# Substitutions in a minibinder against a Shimazuella GAF domain-containing protein

The target was a GAF domain-containing protein from Shimazuella; the sequence used may represent just one domain. Its site included a helical stretch around S79 to R84, strand residues such as A51, F56 and Y103, and loops bearing F73 and H106. All structures and outcomes below are model predictions, and none was tested experimentally.

Target sequence: MDKADLFDELRAEIGSVADGWKGNDAVLYEAVCQLVYDQVEEYKSVSIYLANHDHFKRKFHQGLDYLPEEIPFGETELSIAALRGGLSCHNDNTFIQLCIPFYYGHHLIGEIVIITEPSDNISDDDYTFFCEIASLLENKLQKYK

Starting binder, 63 residues: MEELEELIDNLSKDDDDPILKIAKKYLLRLIKEGADPEFVMKKYEEFMKRIEEMRKIFEEENQ

Here is the predicted structure of the unmutated complex.
């Protein structure tokens, strides 16, 4: 299965969970992490960090531990992505880190963080997919506020 | 430099807005690491502009 077809199936599955969703957002965040990690072999870590007072707190996680559970504001690529208002990709020759913030208005709710190994497989399809997932989360959170 | 730090320190007095807290801490870290004050001020203005743009978009969508 090519990667674009995989993302189409993932989008449909996550959308189905979101459509049947009532109550605690935690189940949706957990489903995103689990479905993405289980189906995209190259992703070594899939996490959602939530903004919590003065730090990012890793609340949902699948895979290997590359980043701390708590990351202070003002440090790392998570802070840079939040300030830029969109997907950030960082490649240091050891691994690739994607940070995708999601908001309610200007209020940062959290970030999707993906770790993968350096590879030609990360492309616009990956970027588009995660931006769509972030938008899905933002749309669901509108009723939360 | 002390005046710039004071300006940035006053950026957020409220725990309700994570993005302002992030901006404050990021800019103060740049100063601590020796970044040029003009660069830090430019980043401050850039972040404030982006935050205001997000506020305006949200207000338009919810009218």
């Amino acid at each position: 299965m090519d990667k674009a077809d995989l993302f189409d199936e993932l989008r449909a599955e996550i959308g189905s969970v979101a459509d049947g969703w009532k109550g605690n957002d935690a189940v949706l965040y957990e489903a995103v992490c689990q479905l993405v990690y289980d189906q995209v072999e190259e992703y070594k870590s899939v996490s959602i960090y939530l903004a919590n007072h003065d730090h990012f707190k890793r609340k949902f996680h699948q895979g290997l531990d590359y980043l701390p559970e708590e990351i202070p504001f003002g440090e790392t690529e998570l802070s840079i992505a939040a300030l830029r208002g969109g997907l950030s990709c960082h490649n240091d020759n050891t691994f690739i880190q994607l940070c995708i913030p999601f908001y309610y208005g200007h209020h940062l709710i959290g970030e999707i963080v993906i770790i993968t190994e350096p590879s030609d497989n990360i492309s616009d399809d990956d970027y588009t997919f995660f931006c769509e997932i972030a938008s899905l989360l933002e749309n669901k959170l509108q009723k939360y506020k | 430099m002390e005046e710039l730090e004071e300006l940035i320190d006053n950026l957020s007095k409220d725990d309700d807005d994570p993005i302002l807290k992030i901006a404050k801490k990021y800019l103060l870290r740049l100063i601590k690491e020796g970044a040029d004050p003009e660069f830090v001020m430019k980043k401050y203005e850039e972040f404030m502009k982006r935050i205001e743009e997000m506020r305006k978009i949200f207000e338009e969508e919810n009218q």

The starting binder was the first working design. Substitutions always refer to binder residues.

## Design 1: D16P+F58W

Loop residue D16 hydrogen-bonded through backbone to target H107, and F58 in helix 3 lay against target Y104 and G105. Once D16P+F58W was in the sequence, predicted affinity was about unchanged, and the working design stood. P16 made no stable contact, but binder D17 picked up target H107, perhaps compensating. W58 covered the same residues as phenylalanine.

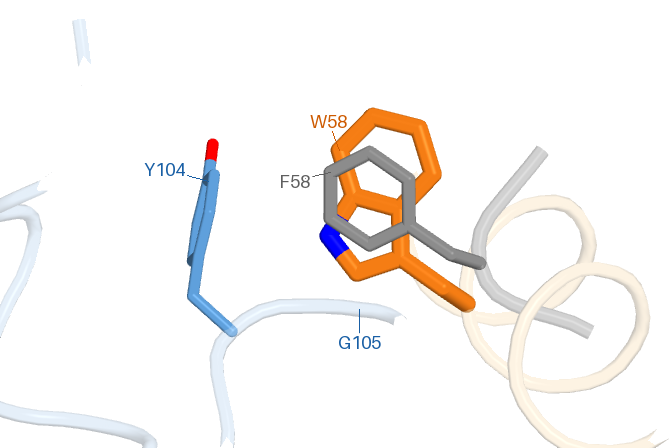
F58W beside target Y104 and G105, with the old side chain gray, the new one orange and target residues blue. The close-ups each come from a single predicted structure, whose polar contacts are dashed; the text follows the consensus of the predictions, so the two can differ.

## Design 2: I22K+K25D+F47L

In helix 2, I22 sat among target F56, F73, S79 and L83, while K25 touched target F73 and formed a salt bridge with target D54. F47 in helix 3 met target L83. Given these substitutions, the model expected greatly diminished binding, and they were dropped. No reliable pose emerged. Burying lysine in a largely nonpolar pocket and facing one aspartate with another were both plausible causes.

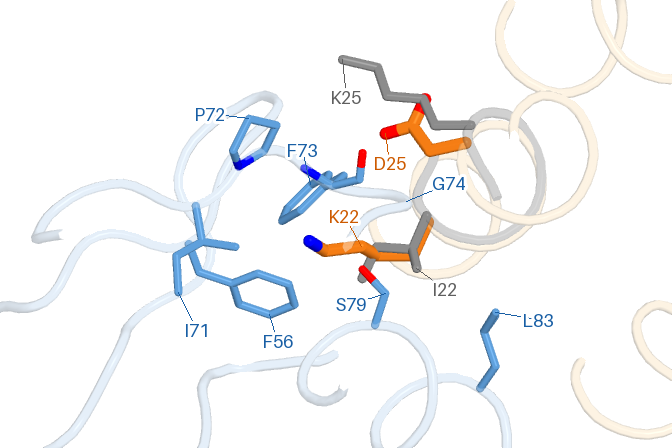
I22K+K25D laid onto the earlier pose, near target F56, F73, S79 and L83.

## Design 3: R50Q+I51N

In helix 3, R50 rested against target R84 and hydrogen-bonded to the backbone of target L83 and R84; I51 grazed target H106. The variant was predicted to lose affinity and was set aside. Q50 still touched R84 but lost the hydrogen bonds, probably because glutamine is shorter and has fewer donors. N51 remained marginal to the interface, though it may have contributed.

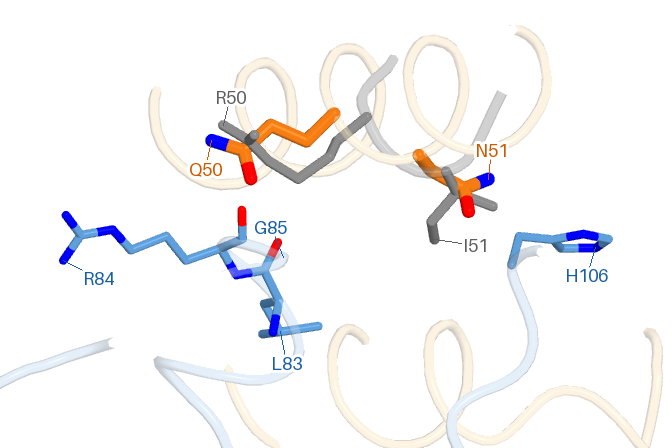
R50Q+I51N with target L83, R84, G85 and H106.

## Design 4: D17N+R55K

Loop residue D17 hydrogen-bonded to target H106, which R55 touched from helix 3. With D17N+R55K in place, computed affinity was higher, and this became the working design. N17 added a bond to the H106 backbone and nestled against target H106 and H107, while binder P18 reached target L108. K55 kept the arginine's contact. An amide can donate to a backbone carbonyl where a carboxylate cannot, a possible explanation, although neither substitution was tried alone.

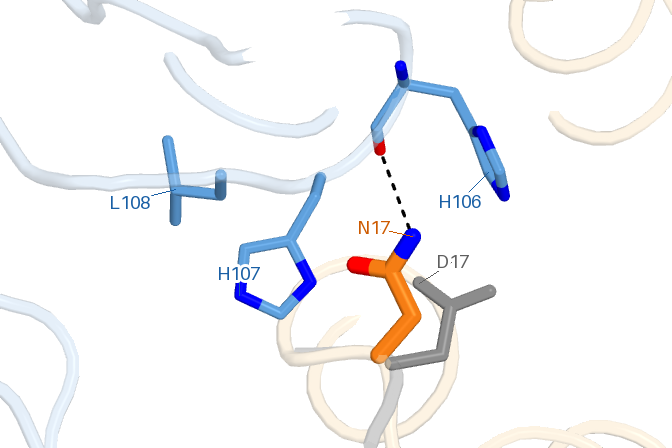
D17N beside target H106, H107 and L108.

## Design 5: I19L+K43L+F58Y

I19 in helix 2 touched target A82 and L83, K43 in helix 3 had no lasting partner, and F58 covered target Y104 and G105. The model expected essentially unaltered binding, so the working design stayed. L19 traded L83 for target Y103 and L108, L43 brushed target R84, and Y58 hydrogen-bonded to Y104. Binder Y26 reached target I80, and binder E46 formed a salt bridge with R84. Looser packing at binder N17 and P18 may have offset these gains.

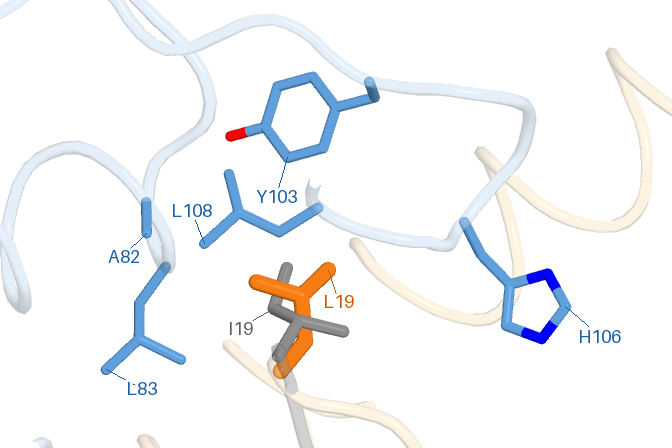
I19L among target A82, L83, Y103, H106 and L108.

## Design 6: I19L+K42S+K43L

I19 again started against target A82 and L83, while K42 and K43 in helix 3 made no consistent target contact. This variant was predicted to gain affinity and became the working design. L19 met target A82, Y103 and L108, the salt bridge from binder E46 to target R84 formed, and binder Y26 and F47 both reached target I80. Leucine's different branching may have helped the helices settle. However, S42 made no stable contact and the pattern largely repeated design 5, so contacts did not clearly explain the difference.

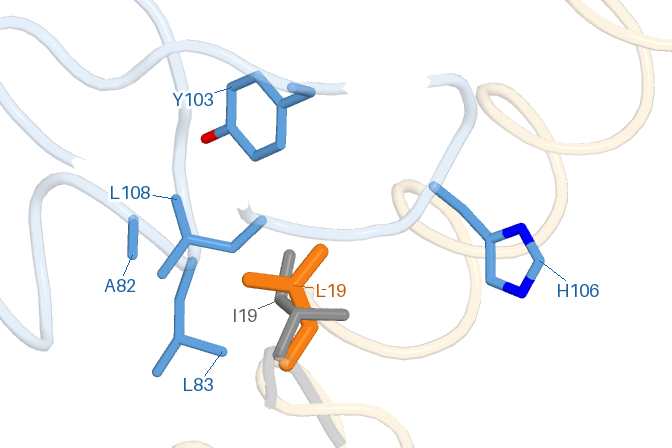
I19L with target A82, L83, Y103, H106 and L108.

## Design 7: A23D+E46D

A23 in helix 2 skimmed target L83, and E46 in helix 3 paired with target R84. Once both were aspartate, predicted affinity was lower, and neither was kept. D23 pressed against L83, putting charge beside a hydrophobic side chain, while D46 was apparently too short to hold the salt bridge. Binder L19 also lost target L108, and binder F47 lost target I80.

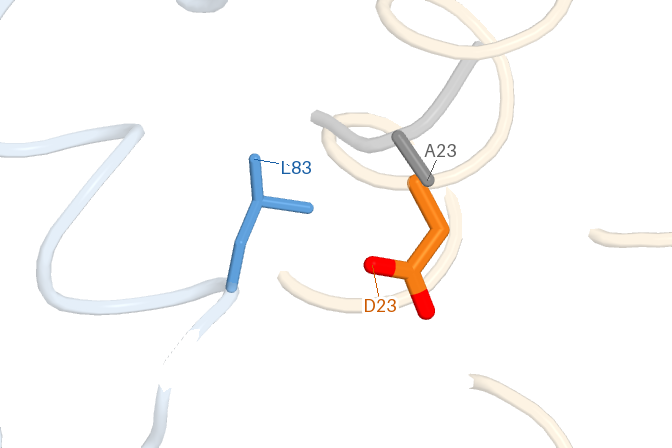
A23D beside target L83.

## Design 8: A23S+Y26N

A23 lay at the edge of target L83, and Y26, a turn further along helix 2, spanned target G74, I80 and L83. Given A23S+Y26N, the model expected diminished binding, and the pair was discarded. S23 stayed peripheral, and N26 retained only L83. The salt bridge to target R84 disappeared, and binder E33 approached the like-charged target E75. A small amide probably could not replace the ring's broad coverage.

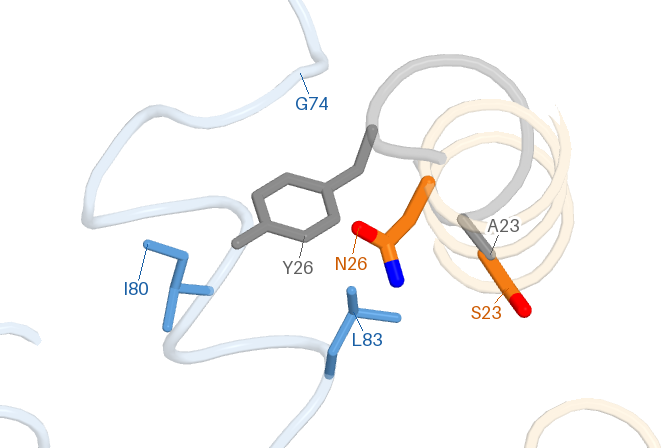
A23S+Y26N with target G74, I80 and L83.

## Design 9: F39Y+I57A+F58Y

Of these helix 3 residues, only F58 consistently engaged the target, at Y104 and G105. The variant was predicted to roughly keep the affinity of the working design, which it did not replace. Y39 and A57 found no stable partners. Y58 preserved the ring contacts and hydrogen-bonded to Y104 without evident benefit, perhaps because water could satisfy the hydroxyl equally well.

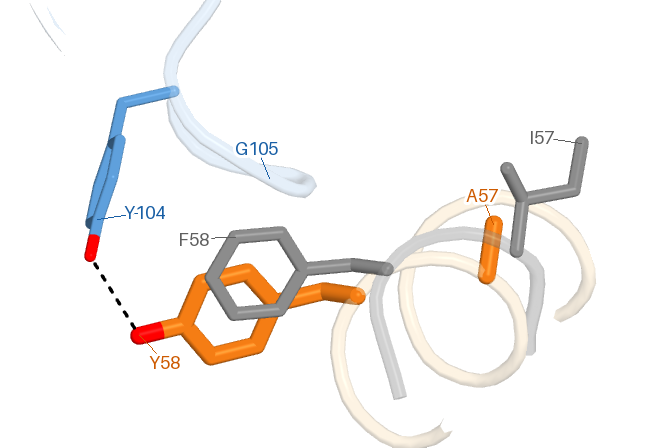
I57A+F58Y near target Y104 and G105.

## Design 10: M54Q+F58Y

M54 in helix 3 lay against target Y103 and H106, next to F58 on target Y104 and G105. With M54Q+F58Y present, computed affinity was lower, so the working design remained. Q54 lost Y103, and Y58 made no hydrogen bond this time. Binder R50 lost its bonds to the target A82 and L83 backbone, and binder N17 lost one to H106. Since F58Y had appeared in neutral variants, replacing nonpolar methionine with an amide was the likelier cause.

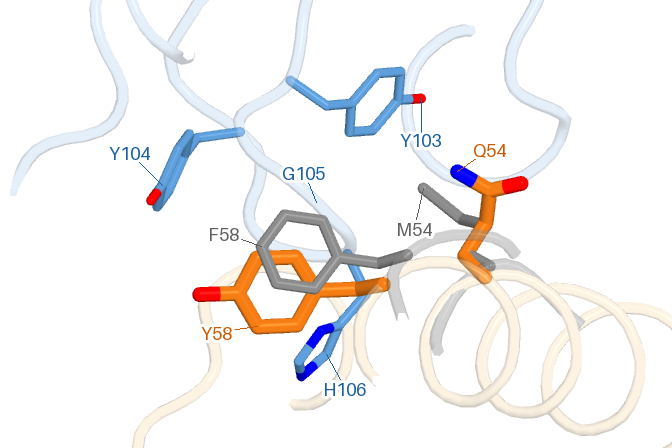
M54Q+F58Y with target Y103, Y104, G105 and H106.

## Design 11: I51N+K55H

I51 and K55 both leaned on target H106 from helix 3. The model expected sharply diminished binding for this pair, which was not retained. H55 held the contact, but N51 only grazed H106. Binder N17 lost a hydrogen bond there, and more distant contacts with target I80 and R84 vanished. Losing hydrophobic support at position 51 may have shifted the helix, consistent with design 3, though I51N was never isolated.

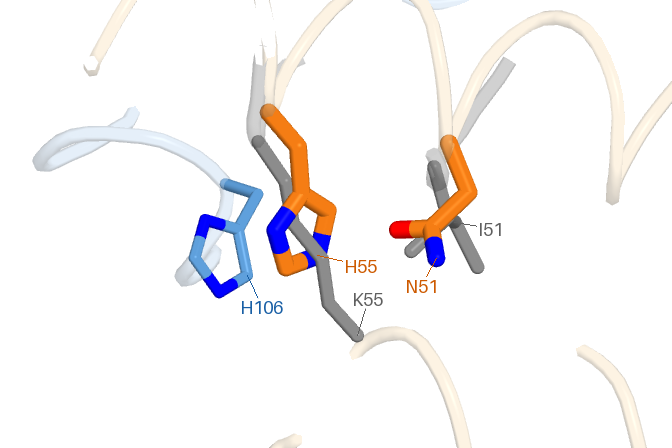
I51N+K55H around target H106.

## Design 12: L19F+I22L+K55Q

L19 touched target A82, Y103 and L108, I22 filled the pocket between target F56, F73, S79 and L83, and K55 met target H106. The variant was predicted to lose much affinity and was dropped. L22 kept the same neighbors, but F19 touched only L83, and Q55 drew back from H106. Binder P18 and K21 lost target A51 and H53, respectively, although binder E61 gained a bond to target Q142. The ring at position 19 may have been too bulky for the leucine's niche.

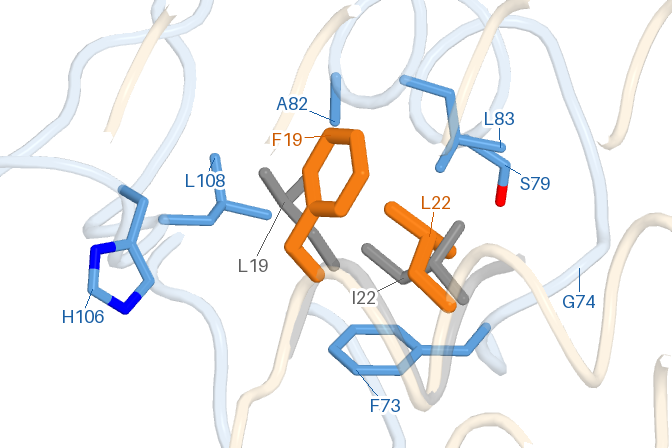
L19F+I22L near target F73, S79, A82, L83 and L108.

## Design 13: L11I+P18I

L11, in a loop, had no persistent target contact; P18, at the start of helix 2, touched target A51, F73 and H107. Once both were isoleucine, predicted affinity was higher, making this the working design. I18 kept A51 and F73 and exchanged H107 for target L108. Binder A23 closed on target L83 and binder F58 reached target H106, while some contacts from binder N17, K21 and I51 faded. Isoleucine plausibly filled the nonpolar patch better, but an indirect effect of I11 could not be excluded.

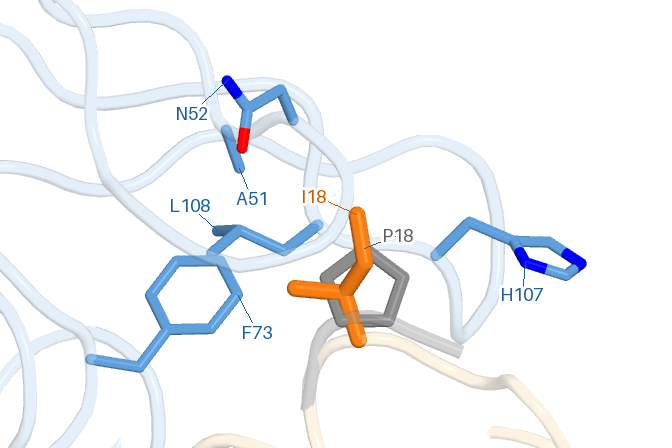
P18I among target A51, N52, F73, H107 and L108.

## Design 14: A23V+F47L+F58V

A23 touched target L83, F47 covered target I80 and L83, and F58 spanned target Y104, G105 and H106. Given these substitutions, the model expected much weaker binding, and none was carried forward. V23 still met L83, but L47 kept only L83 and V58 only G105. Binder I22 lost target F56, and the salt bridge to target R84 broke. Shrinking both rings probably left surface uncovered, and valine may have crowded position 23.

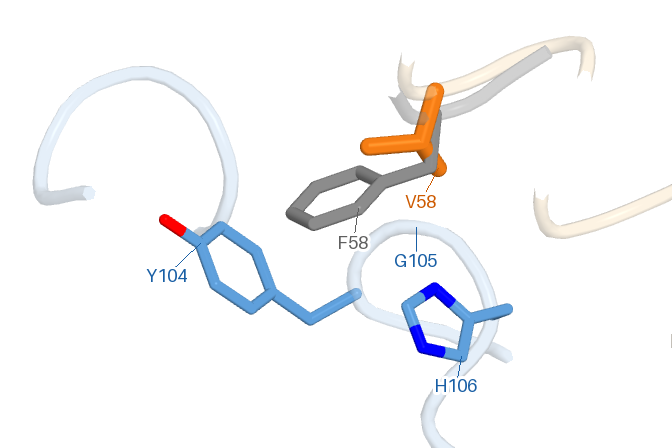
F58V beside target Y104, G105 and H106.

## Design 15: I22R+Y26L

I22 occupied the pocket lined by target F56, F73, S79 and L83, with Y26 alongside on target G74, I80 and L83. The variant was predicted to lose affinity heavily and was discarded. The model could not place it with confidence. As in design 2, a long cation at position 22 likely clashed with the nonpolar pocket, and losing the tyrosine may have compounded this.

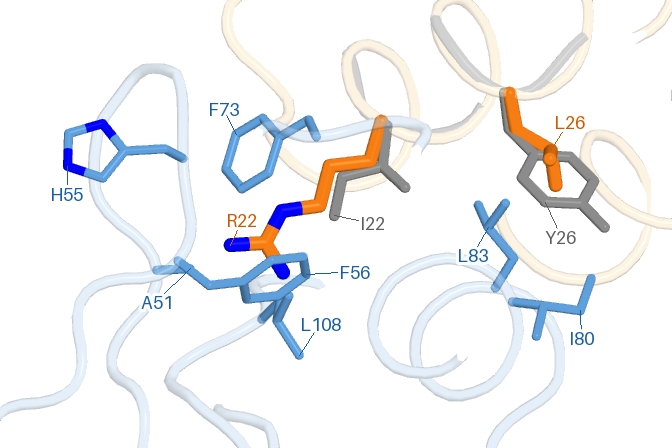
I22R+Y26L laid onto the earlier pose, near target F56, F73, I80 and L83.

## Design 16: N17I+F47E+K49E

N17 hydrogen-bonded to the target H106 backbone, F47 lay over target I80 and L83, and K49 in helix 3 had no regular partner. With these substitutions in the sequence, computed affinity was far lower, and the working design stood. I17 touched H106 without the hydrogen bond, E47 retained only L83, and E49 remained unengaged. Binder I22, A23 and E46 also lost contacts. A carboxylate on the hydrophobic patch and the missing amide were both probably costly.

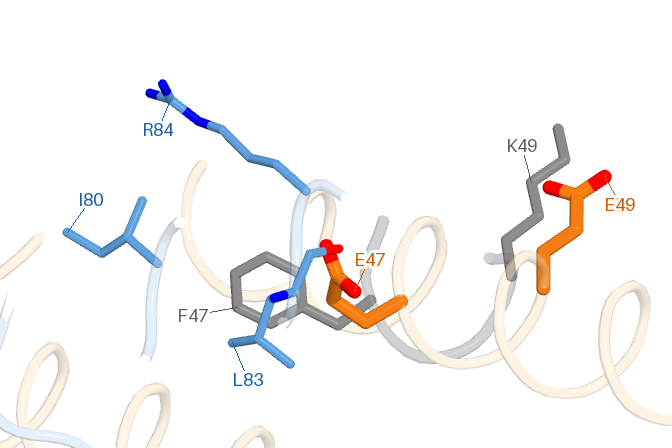
F47E+K49E near target I80, L83 and R84.

## The final design

Design 13 was the best overall, carrying L11I+D17N+P18I+I19L+K42S+K43L+R55K. Its interface was modelled with confidence, and its predicted binding was far better than the starting binder's.

Final sequence: MEELEELIDNISKDDDNILLKIAKKYLLRLIKEGADPEFVMSLYEEFMKRIEEMKKIFEEENQ

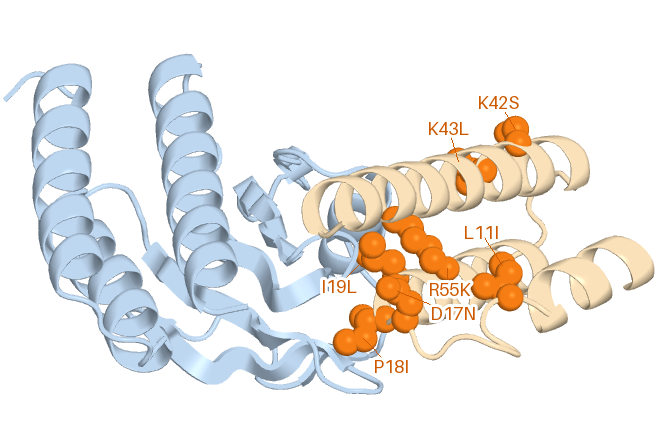
The final complex, with the target pale blue, the binder pale orange and side chains that differ from the start as orange spheres.

## What the predictions favored

The predictions favored a hydrophobic center: aliphatic binder I18, L19 and I22 against target A51, F56, F73, A82, L83 and L108, a small A23 beside them, and aromatic Y26 and F47 over target I80 and L83. Near target Y103 to H106, they favored nonpolar binder I51 and M54, lysine at 55 and a ring at 58, where tyrosine and tryptophan appeared tolerated.

The favored polar residues had the reach and donors to match their partners: binder N17 to the target H106 backbone, R50 to the target A82 to R84 backbone, and E46 to target R84.

Variants fared worse in the model when they put charge at binder positions 22, 23 or 47, shrank the aromatic residues, enlarged position 19, shortened 46 or 50, or made 51 or 54 polar. Because every design combined substitutions, these preferences for individual positions remained inferences.